# Designing a minibinder against SdhE

The target is the FAD assembly factor SdhE from Enterobacterales.

Target sequence: MKNNEKSRILWACRRGMLELDIIIMRFFKKKYDHISYHQQKLFIELLKCDDIDLFNWIINRHKPQNIKLQHIIQLIHQNNSLYYI

Starting binder, 77 residues: MKKISKLSKKEKLIYLLILALSTLRDLFYEREYVKERVKYDGSPKAKSLLKRVDKEIKIFETIVIKLIKKIKKVKKQ

Predicted structure:
């Protein structure tokens, strides 16, 4: 049962929108095990939000009112920053 | 740094494809590593990890296919 939690979170990461799926699932895969327990809980809370809110915050770069969600979204943006020369 | 807002539609799709392919590459390497763990460990935990990695591979393979199809349909301006 120990890996059931990871599988359940992976299921929640899949939103059905290509942009969200790629960005959220990449963050889960690459960073989730390396962020603090508090940040992990914030990520799980973020996944409970609806797809329209997630798209606006993550893709359109709008800021949520909840400051704690802003912090986890900033971490997600850092993972997917575009390359500079 | 090249800003996302300055990319054409096709360039944005190519960027997403690069991210998806990078993730798929990493998953293939992880799958081989985890297959070795299953060989030595054999525990339900190790087998469950392999199953999760295989599921992730299938998801990203589907994403890559969808992206390639979308890119082929974009007309160059």
């Amino acid at each position: 049962m120990k890996n059931n939690e990871k599988s359940r979170i992976l299921w929640a990461c899949r939103r059905g929108m290509l942009e969200l799926d790629i960005i959220i699932m990449r963050f889960f895969k690459k960073k989730y095990d390396h962020i603090s327990y508090h940040q992990q809980k914030l990520f799980i809370e973020l996944l409970k939000c609806d797809d329209i809110d997630l798209f606006n915050w993550i893709i359109n770069r709008h800021k949520p009112q909840n400051i704690k969600l802003q912090h986890i979204i900033q971490l997600i943006h850092q993972n997917n920053s575009l390359y500079y020369i | 740094m090249k800003k996302i807002s300055k990319l054409s539609k096709k360039e944005k799709l190519i960027y997403l494809l690069i991210l998806a392919l990078s993730t798929l590459r990493d998953l293939f390497y992880e799958r081989e590593y985890v297959k070795e763990r299953v060989k030595y460990d054999g525990s339900p935990k190790a087998k469950s990890l392999l199953k999760r990695v295989d599921k992730e591979i299938k998801i990203f393979e589907t994403i890559v296919i969808k992206l390639i199809k979308k890119i082929k349909k974009v007309k160059k301006q």

Every structure and change in binding described here is a computational prediction, not an experimental observation.

## Trial 1: K12->L

The mutation K12->L is predicted to improve binding over the starting design. In the binder's first helix, K12 has no stable contact with the target, and leucine only grazes target I59. More happens nearby: binder L16, L19 and A20 gain packing against target I23, N80 and I22 respectively, while binder T23 stops packing on target R26. Replacing a charge with a hydrophobic side chain may let this helix settle more closely. The variant becomes the running best.

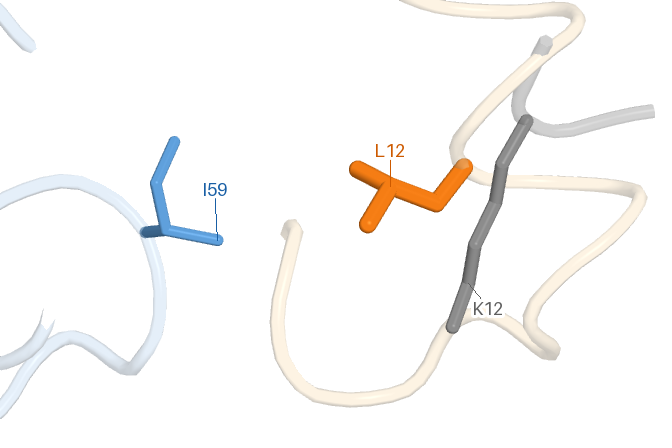
K12->L near target I59, with the old side chain gray, the new one orange and target residues blue. Dashes in these pictures mark polar contacts in a single prediction; the text goes by what most predictions agree on, which may be fewer bonds.

## Trial 2: D26->E

With D26->E, predicted affinity falls. Aspartate and glutamate at this first-helix position both form a salt bridge with target K30, so the contacts do not explain the loss. The longer side chain may simply give up more freedom to make the same interaction. D26 stays.

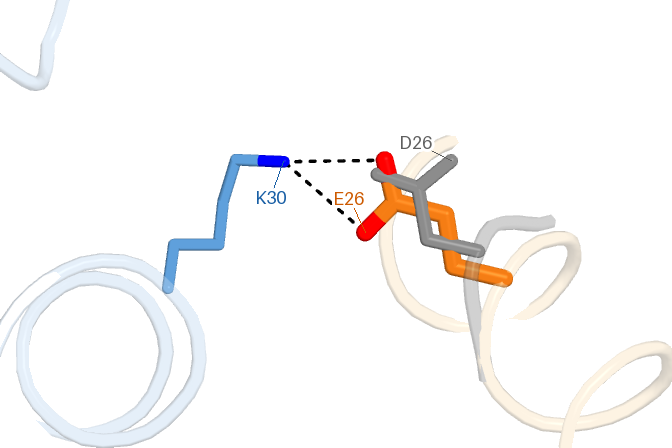
D26->E with target K30.

## Trial 3: F60->Y

F60->Y comes out far behind in the prediction. In the running best, F60 on the second helix packs against target M25, whereas the variant has no reliable bound pose. Tyrosine adds only a hydroxyl, which suggests that this site has little tolerance for extra length or polarity. The mutation is dropped.

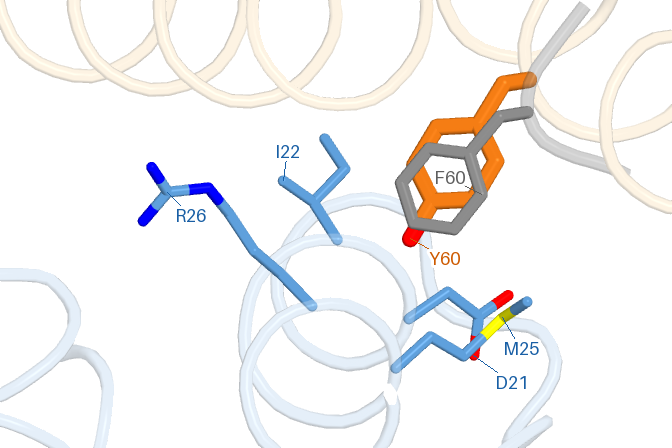
F60->Y with target D21, I22, M25 and R26.

## Trial 4: F60->Y and K70->Y

Together, F60->Y and K70->Y underperform badly in silico. The original second-helix residues lie against target M25 and L18 respectively, but the variant cannot be placed with confidence. F60->Y is already a large setback alone, so we learn only that K70->Y does not rescue it. Neither is kept.

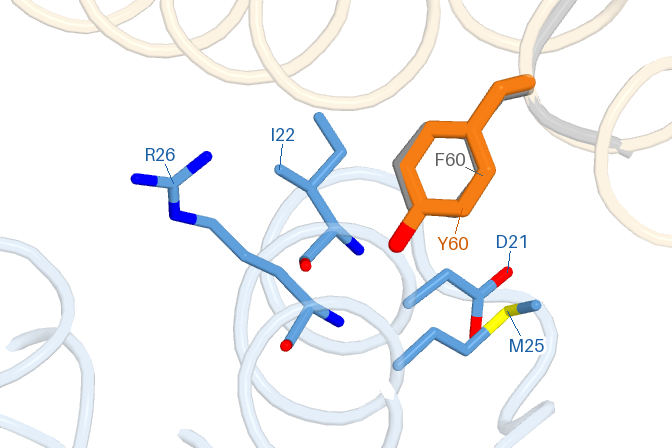
F60->Y with target D21, I22, M25 and R26, the variant overlaid on the earlier design's pose.

## Trial 5: K3->T and V64->I

Predicted affinity rises with K3->T and V64->I. In the binder's N-terminal loop, K3 makes no lasting contact, and threonine just brushes target R61. Position 64, in the second helix, has no stable target contact before or after. Removing a positive charge near an arginine could help, as could better packing within the binder, but the contacts explain little and neither mutation is tested alone. Both enter the running best.

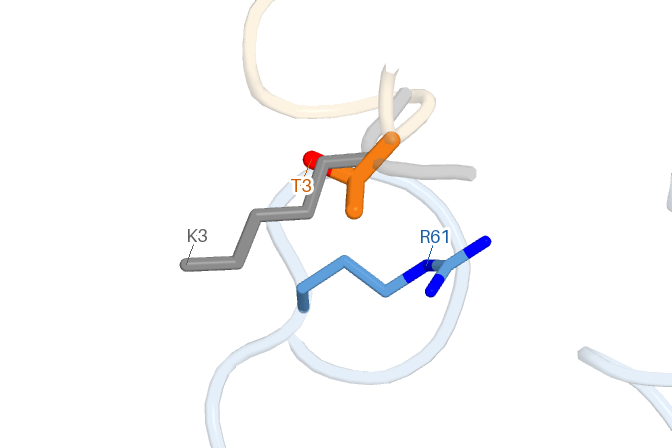
K3->T beside target R61.

## Trial 6: L16->E

L16->E is predicted to impair binding severely. From the first helix, L16 packs against target E19 and I23; with glutamate, no dependable pose emerges. A carboxylate here would sit beside both another acid and a hydrophobic side chain, so repulsion and the cost of shedding water are plausible causes. Leucine is retained.

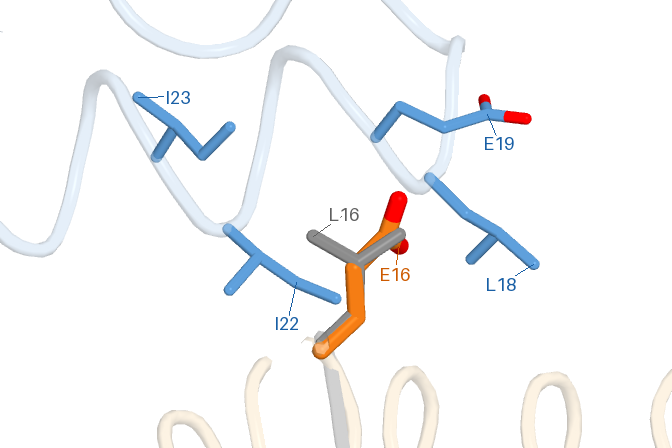
L16->E with target L18, E19, I22 and I23, the variant overlaid on the earlier design's pose.

## Trial 7: L16->W and L27->E

The pair L16->W and L27->E is expected to reduce affinity sharply. Tryptophan keeps the contacts with target E19 and I23 and also reaches I22 and I59. Farther along the first helix, E27 still packs on target K29 and adds a salt bridge to it. Binder M1 and E56 gain packing on target R61 and K29, while binder I4 leaves target I59.

A richer set of contacts need not mean a better fit. The bulky ring may displace the neighboring loop, although either mutation could be responsible. Both are discarded.

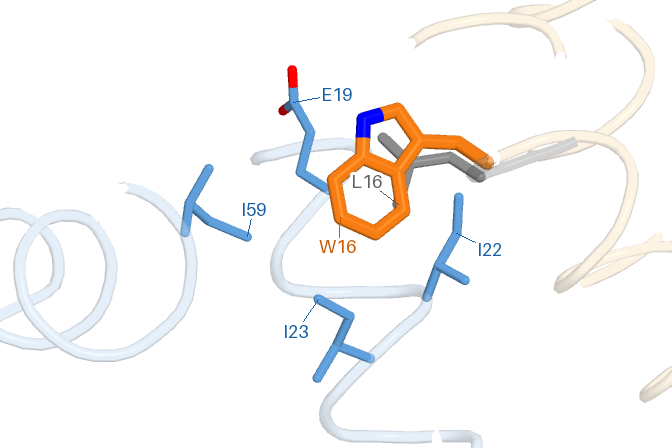
L16->W with target E19, I22, I23 and I59.

## Trial 8: S22->Y and I63->Y

Combining S22->Y with I63->Y leaves the design behind in the prediction. In the first helix, Y22 trades serine's hydrogen bond to target R26 for packing on target I85. In the second, Y63 keeps isoleucine's contacts with target L18 and I22, extends to D21 and M25, and hydrogen-bonds to D21. Binder M1 and L67 pick up target Y83 and L18, but binder E56 loses its packing on target L10. The lost hydrogen bond or the added bulk may outweigh these gains, and the running best stands.

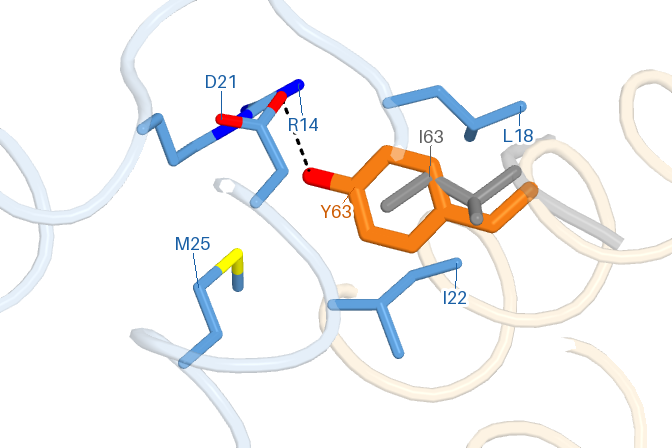
I63->Y with target R14, L18, D21, I22 and M25.

## Trial 9: E56->D and I59->R

Predicted affinity falls steeply with E56->D and I59->R, both in the second helix. D56 keeps the salt bridge to target K29 and adds one to R14, but lacks glutamate's packing on L10. R59 pairs with target D21 and stays against M25, but loses isoleucine's packing on R14. A close approach of like charges, between binder R52 and target K6, also disappears.

The charge pairing looks favorable, yet salt bridges exposed to water often contribute little and may not repay the lost packing. Neither mutation is carried forward.

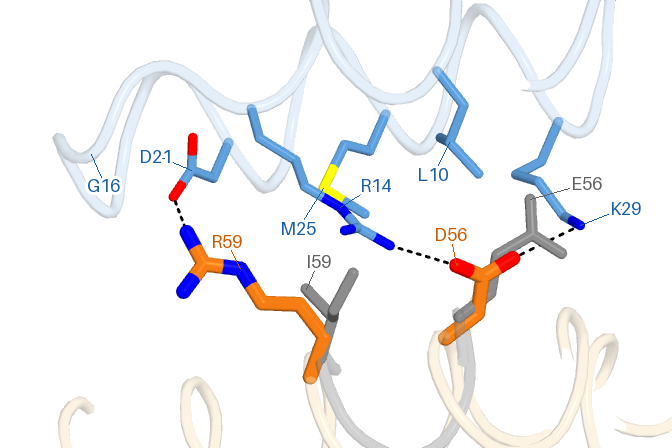
E56->D and I59->R with target L10, R14, G16, D21, M25 and K29.

## Trial 10: Y15->M and L67->K

The variant carrying Y15->M and L67->K strongly underperforms in silico. In the running best, Y15 on the first helix packs against target N80 and L82 and hydrogen-bonds to the N80 backbone. L67, on the second, lightly touches target L18 and I22. The variant yields no trustworthy pose. Losing the ring or putting a charge beside hydrophobic residues could each account for this, and both mutations are set aside.

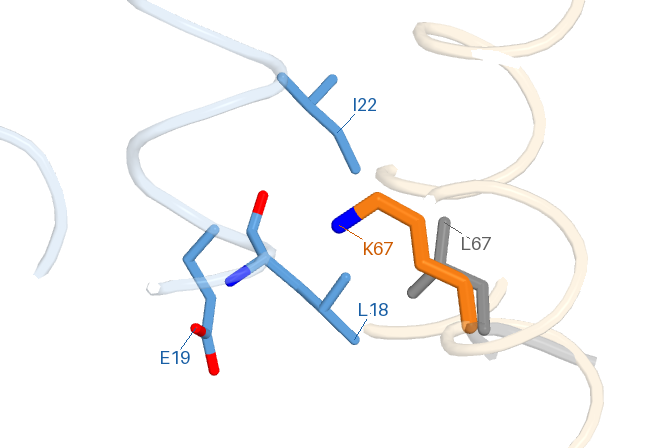
L67->K with target L18, E19 and I22, the variant overlaid on the earlier design's pose.

## Trial 11: S5->D and K70->R

S5->D together with K70->R is expected to enhance affinity. In the N-terminal loop, D5 preserves serine's packing on target N60 and R61 and adds a salt bridge to R61, against which binder T3 now packs too. In the second helix, K70 only skims target L18 and E19, whereas arginine packs on L18 and forms a salt bridge with E19.

Unlike in trial 9, the charge pairs come without sacrificing packing, which may be why they help. Their separate shares are unknown, and both join the running best.

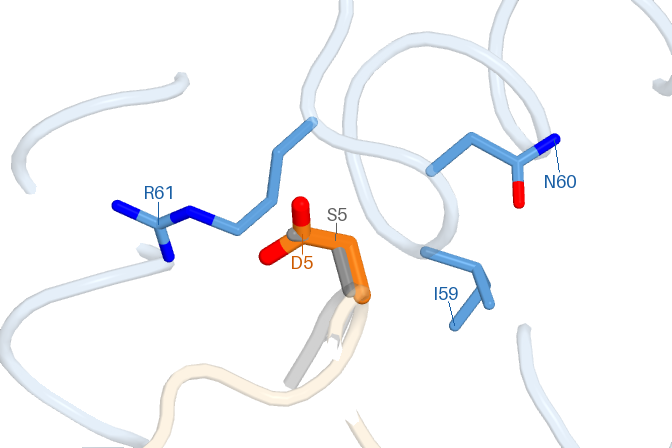
S5->D with target I59, N60 and R61.

## Trial 12: A20->F

With A20->F, the design comes out far behind in the prediction. The alanine's methyl group, on the first helix, rests against target I22, and the phenylalanine variant has no credible pose. Where so short a side chain already reaches the target, there is probably no room for a ring. A20 remains.

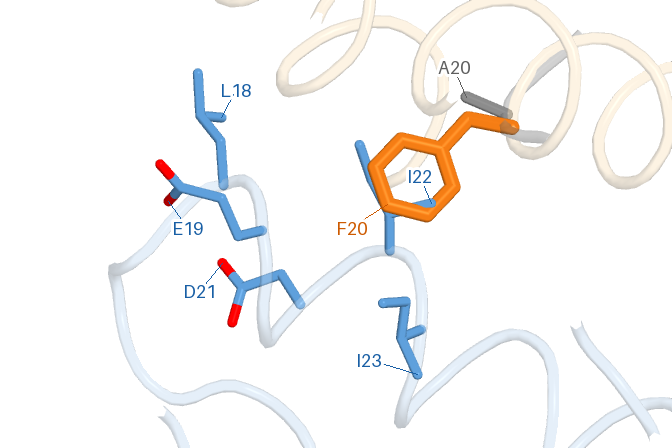
A20->F with target L18, E19, D21, I22 and I23, the variant overlaid on the earlier design's pose.

## Trial 13: S22->I and I59->Y

S22->I and I59->Y are jointly predicted to impair binding. Isoleucine at binder position 22 cannot make serine's hydrogen bond and hardly touches target R26. Binder Y59 retains packing on target R14 and M25 and adds packing and a hydrogen bond with D21. Binder L19 gains contact with target I22, while binder S48 and R52 lose their hydrogen bonds to target N3.

As in trial 8, a hydrogen bond to D21 may be poor compensation for the one lost at R26, though the two mutations cannot be separated. The running best is unchanged.

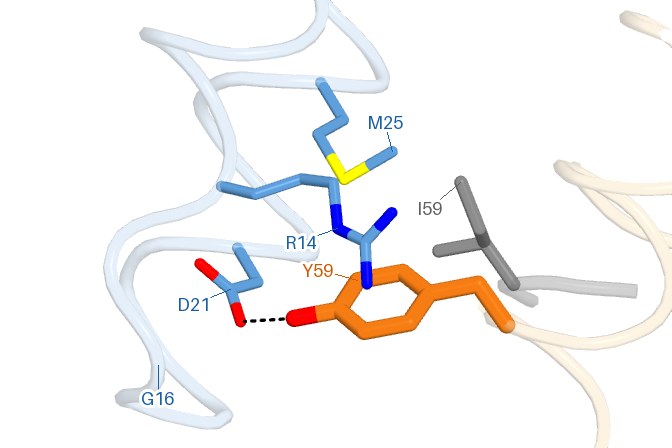
I59->Y with target R14, G16, D21 and M25.

## Trial 14: T3->A and K66->Y

A large drop in predicted affinity follows T3->A and K66->Y. In the running best, T3 in the loop packs on target R61, and K66 in the second helix lies against target L18. The variant's pose is too uncertain to interpret. Alanine may offer too little surface, or a rigid ring may fit less well than lysine's flexible chain. Neither is adopted.

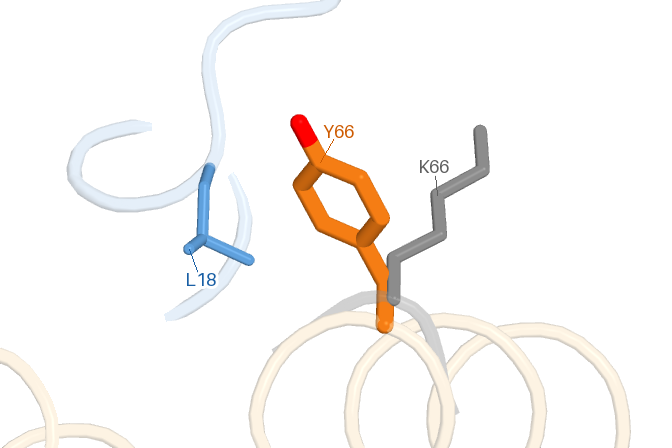
K66->Y beside target L18.

## Trial 15: F60->L

F60->L is expected to reduce affinity greatly. Leucine loses the packing on target M25 and makes no stable contact in its place, although binder I63 gains one with target D21. Hydrophobicity alone seems insufficient: the site appears to need the reach and flat face of phenylalanine, which is kept.

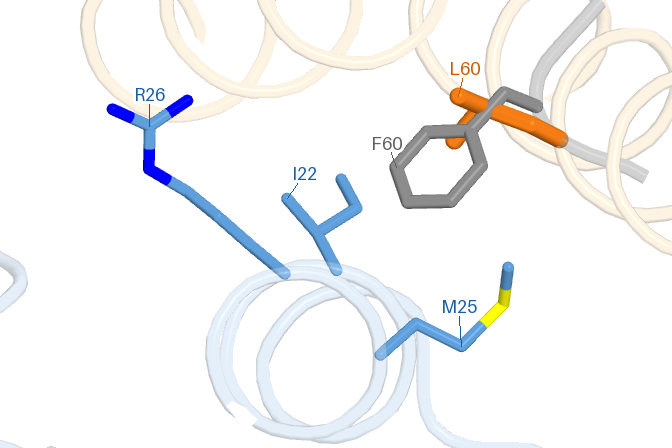
F60->L with target I22, M25 and R26.

## Trial 16: Y15->F

Y15->F comes out about level in the prediction. Phenylalanine still packs on target N80 and L82 but cannot hydrogen-bond to the N80 backbone, and binder S48 also loses its bond to target N3. This suggests that the hydroxyl contributes little as long as the ring stays in place. With no gain, the running best keeps Y15.

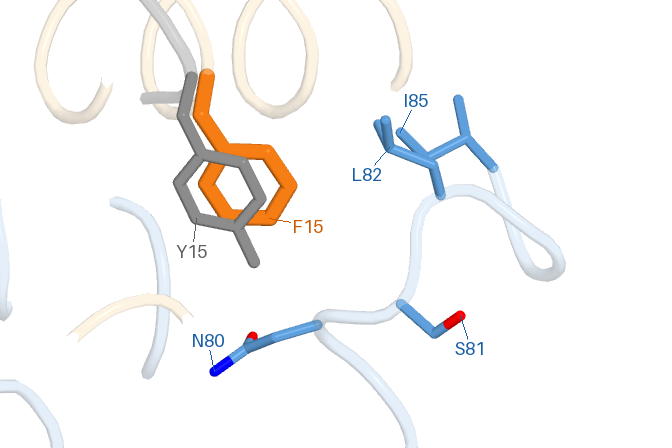
Y15->F with target N80, S81, L82 and I85.

## Trial 17: F60->K

Predicted affinity plunges with F60->K. The ring that packs on target M25 is gone, and no convincing pose is found. Lysine has length but no flat face, and it would probably bring a charge into a hydrophobic contact close to target R26. F60 stays.

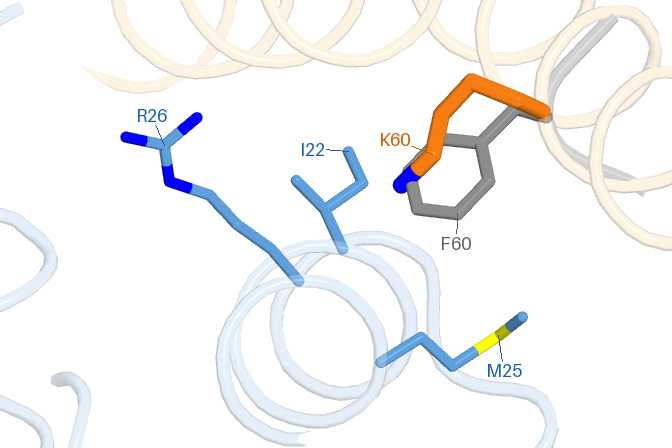
F60->K with target I22, M25 and R26, the variant overlaid on the earlier design's pose.

## Trial 18: Y15->R and F60->Y

Y15->R paired with F60->Y underperforms by a wide margin in silico. R15 gives up target N80 and L82 for a glancing contact with target Y84. Y60 does pack on target M25 here, but the binder's loop loses packing between T3, I4 and D5 and target R61, I59 and N60 respectively. Because F60->Y is damaging alone, the cost of the arginine is uncertain. Both are dropped.

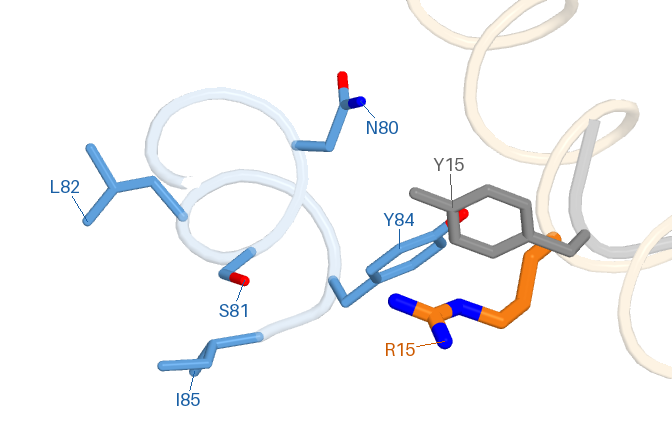
Y15->R with target N80, S81, L82, Y84 and I85.

## The final design

The best design overall comes from trial 11 and carries K3->T, S5->D, K12->L, V64->I and K70->R. It comes out far ahead of the starting binder in the prediction, with a confidently modelled interface.

Final sequence: MKTIDKLSKKELLIYLLILALSTLRDLFYEREYVKERVKYDGSPKAKSLLKRVDKEIKIFETIIIKLIKRIKKVKKQ

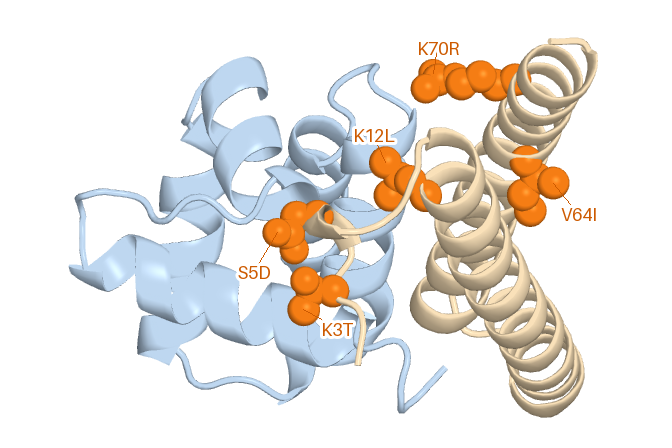
The final complex, with the target pale blue, the binder pale orange and side chains that differ from the start as orange spheres.

## What this target wants from a binder

The predictions favor closely fitted nonpolar side chains against target L18, I22, I23 and M25. The clearest preferences, each from single mutations, are phenylalanine at binder position 60, leucine over an acid at 16, and alanine over a large ring at 20. Binder I59 and I63 complete this surface, though their replacements are tested only in pairs. At binder position 15, tyrosine and phenylalanine serve about equally against target N80 and L82, and at 12, leucine is preferred to lysine.

Around this center, the favored design pairs opposite charges: binder D5 with target R61, binder R70 with target E19, binder D26 with target K30, and binder E30 and E56 with target K29. Aspartate does better than glutamate at 26. The small hydroxyl side chains of binder S22 and T23 hydrogen-bond to target R26.

The predictions argue against replacing F60 with tyrosine, leucine or lysine, adding bulk at 20, or placing a negative charge at 16. More tentatively, they discourage giving up existing packing or the bond from binder S22 in exchange for polar contacts with target D21.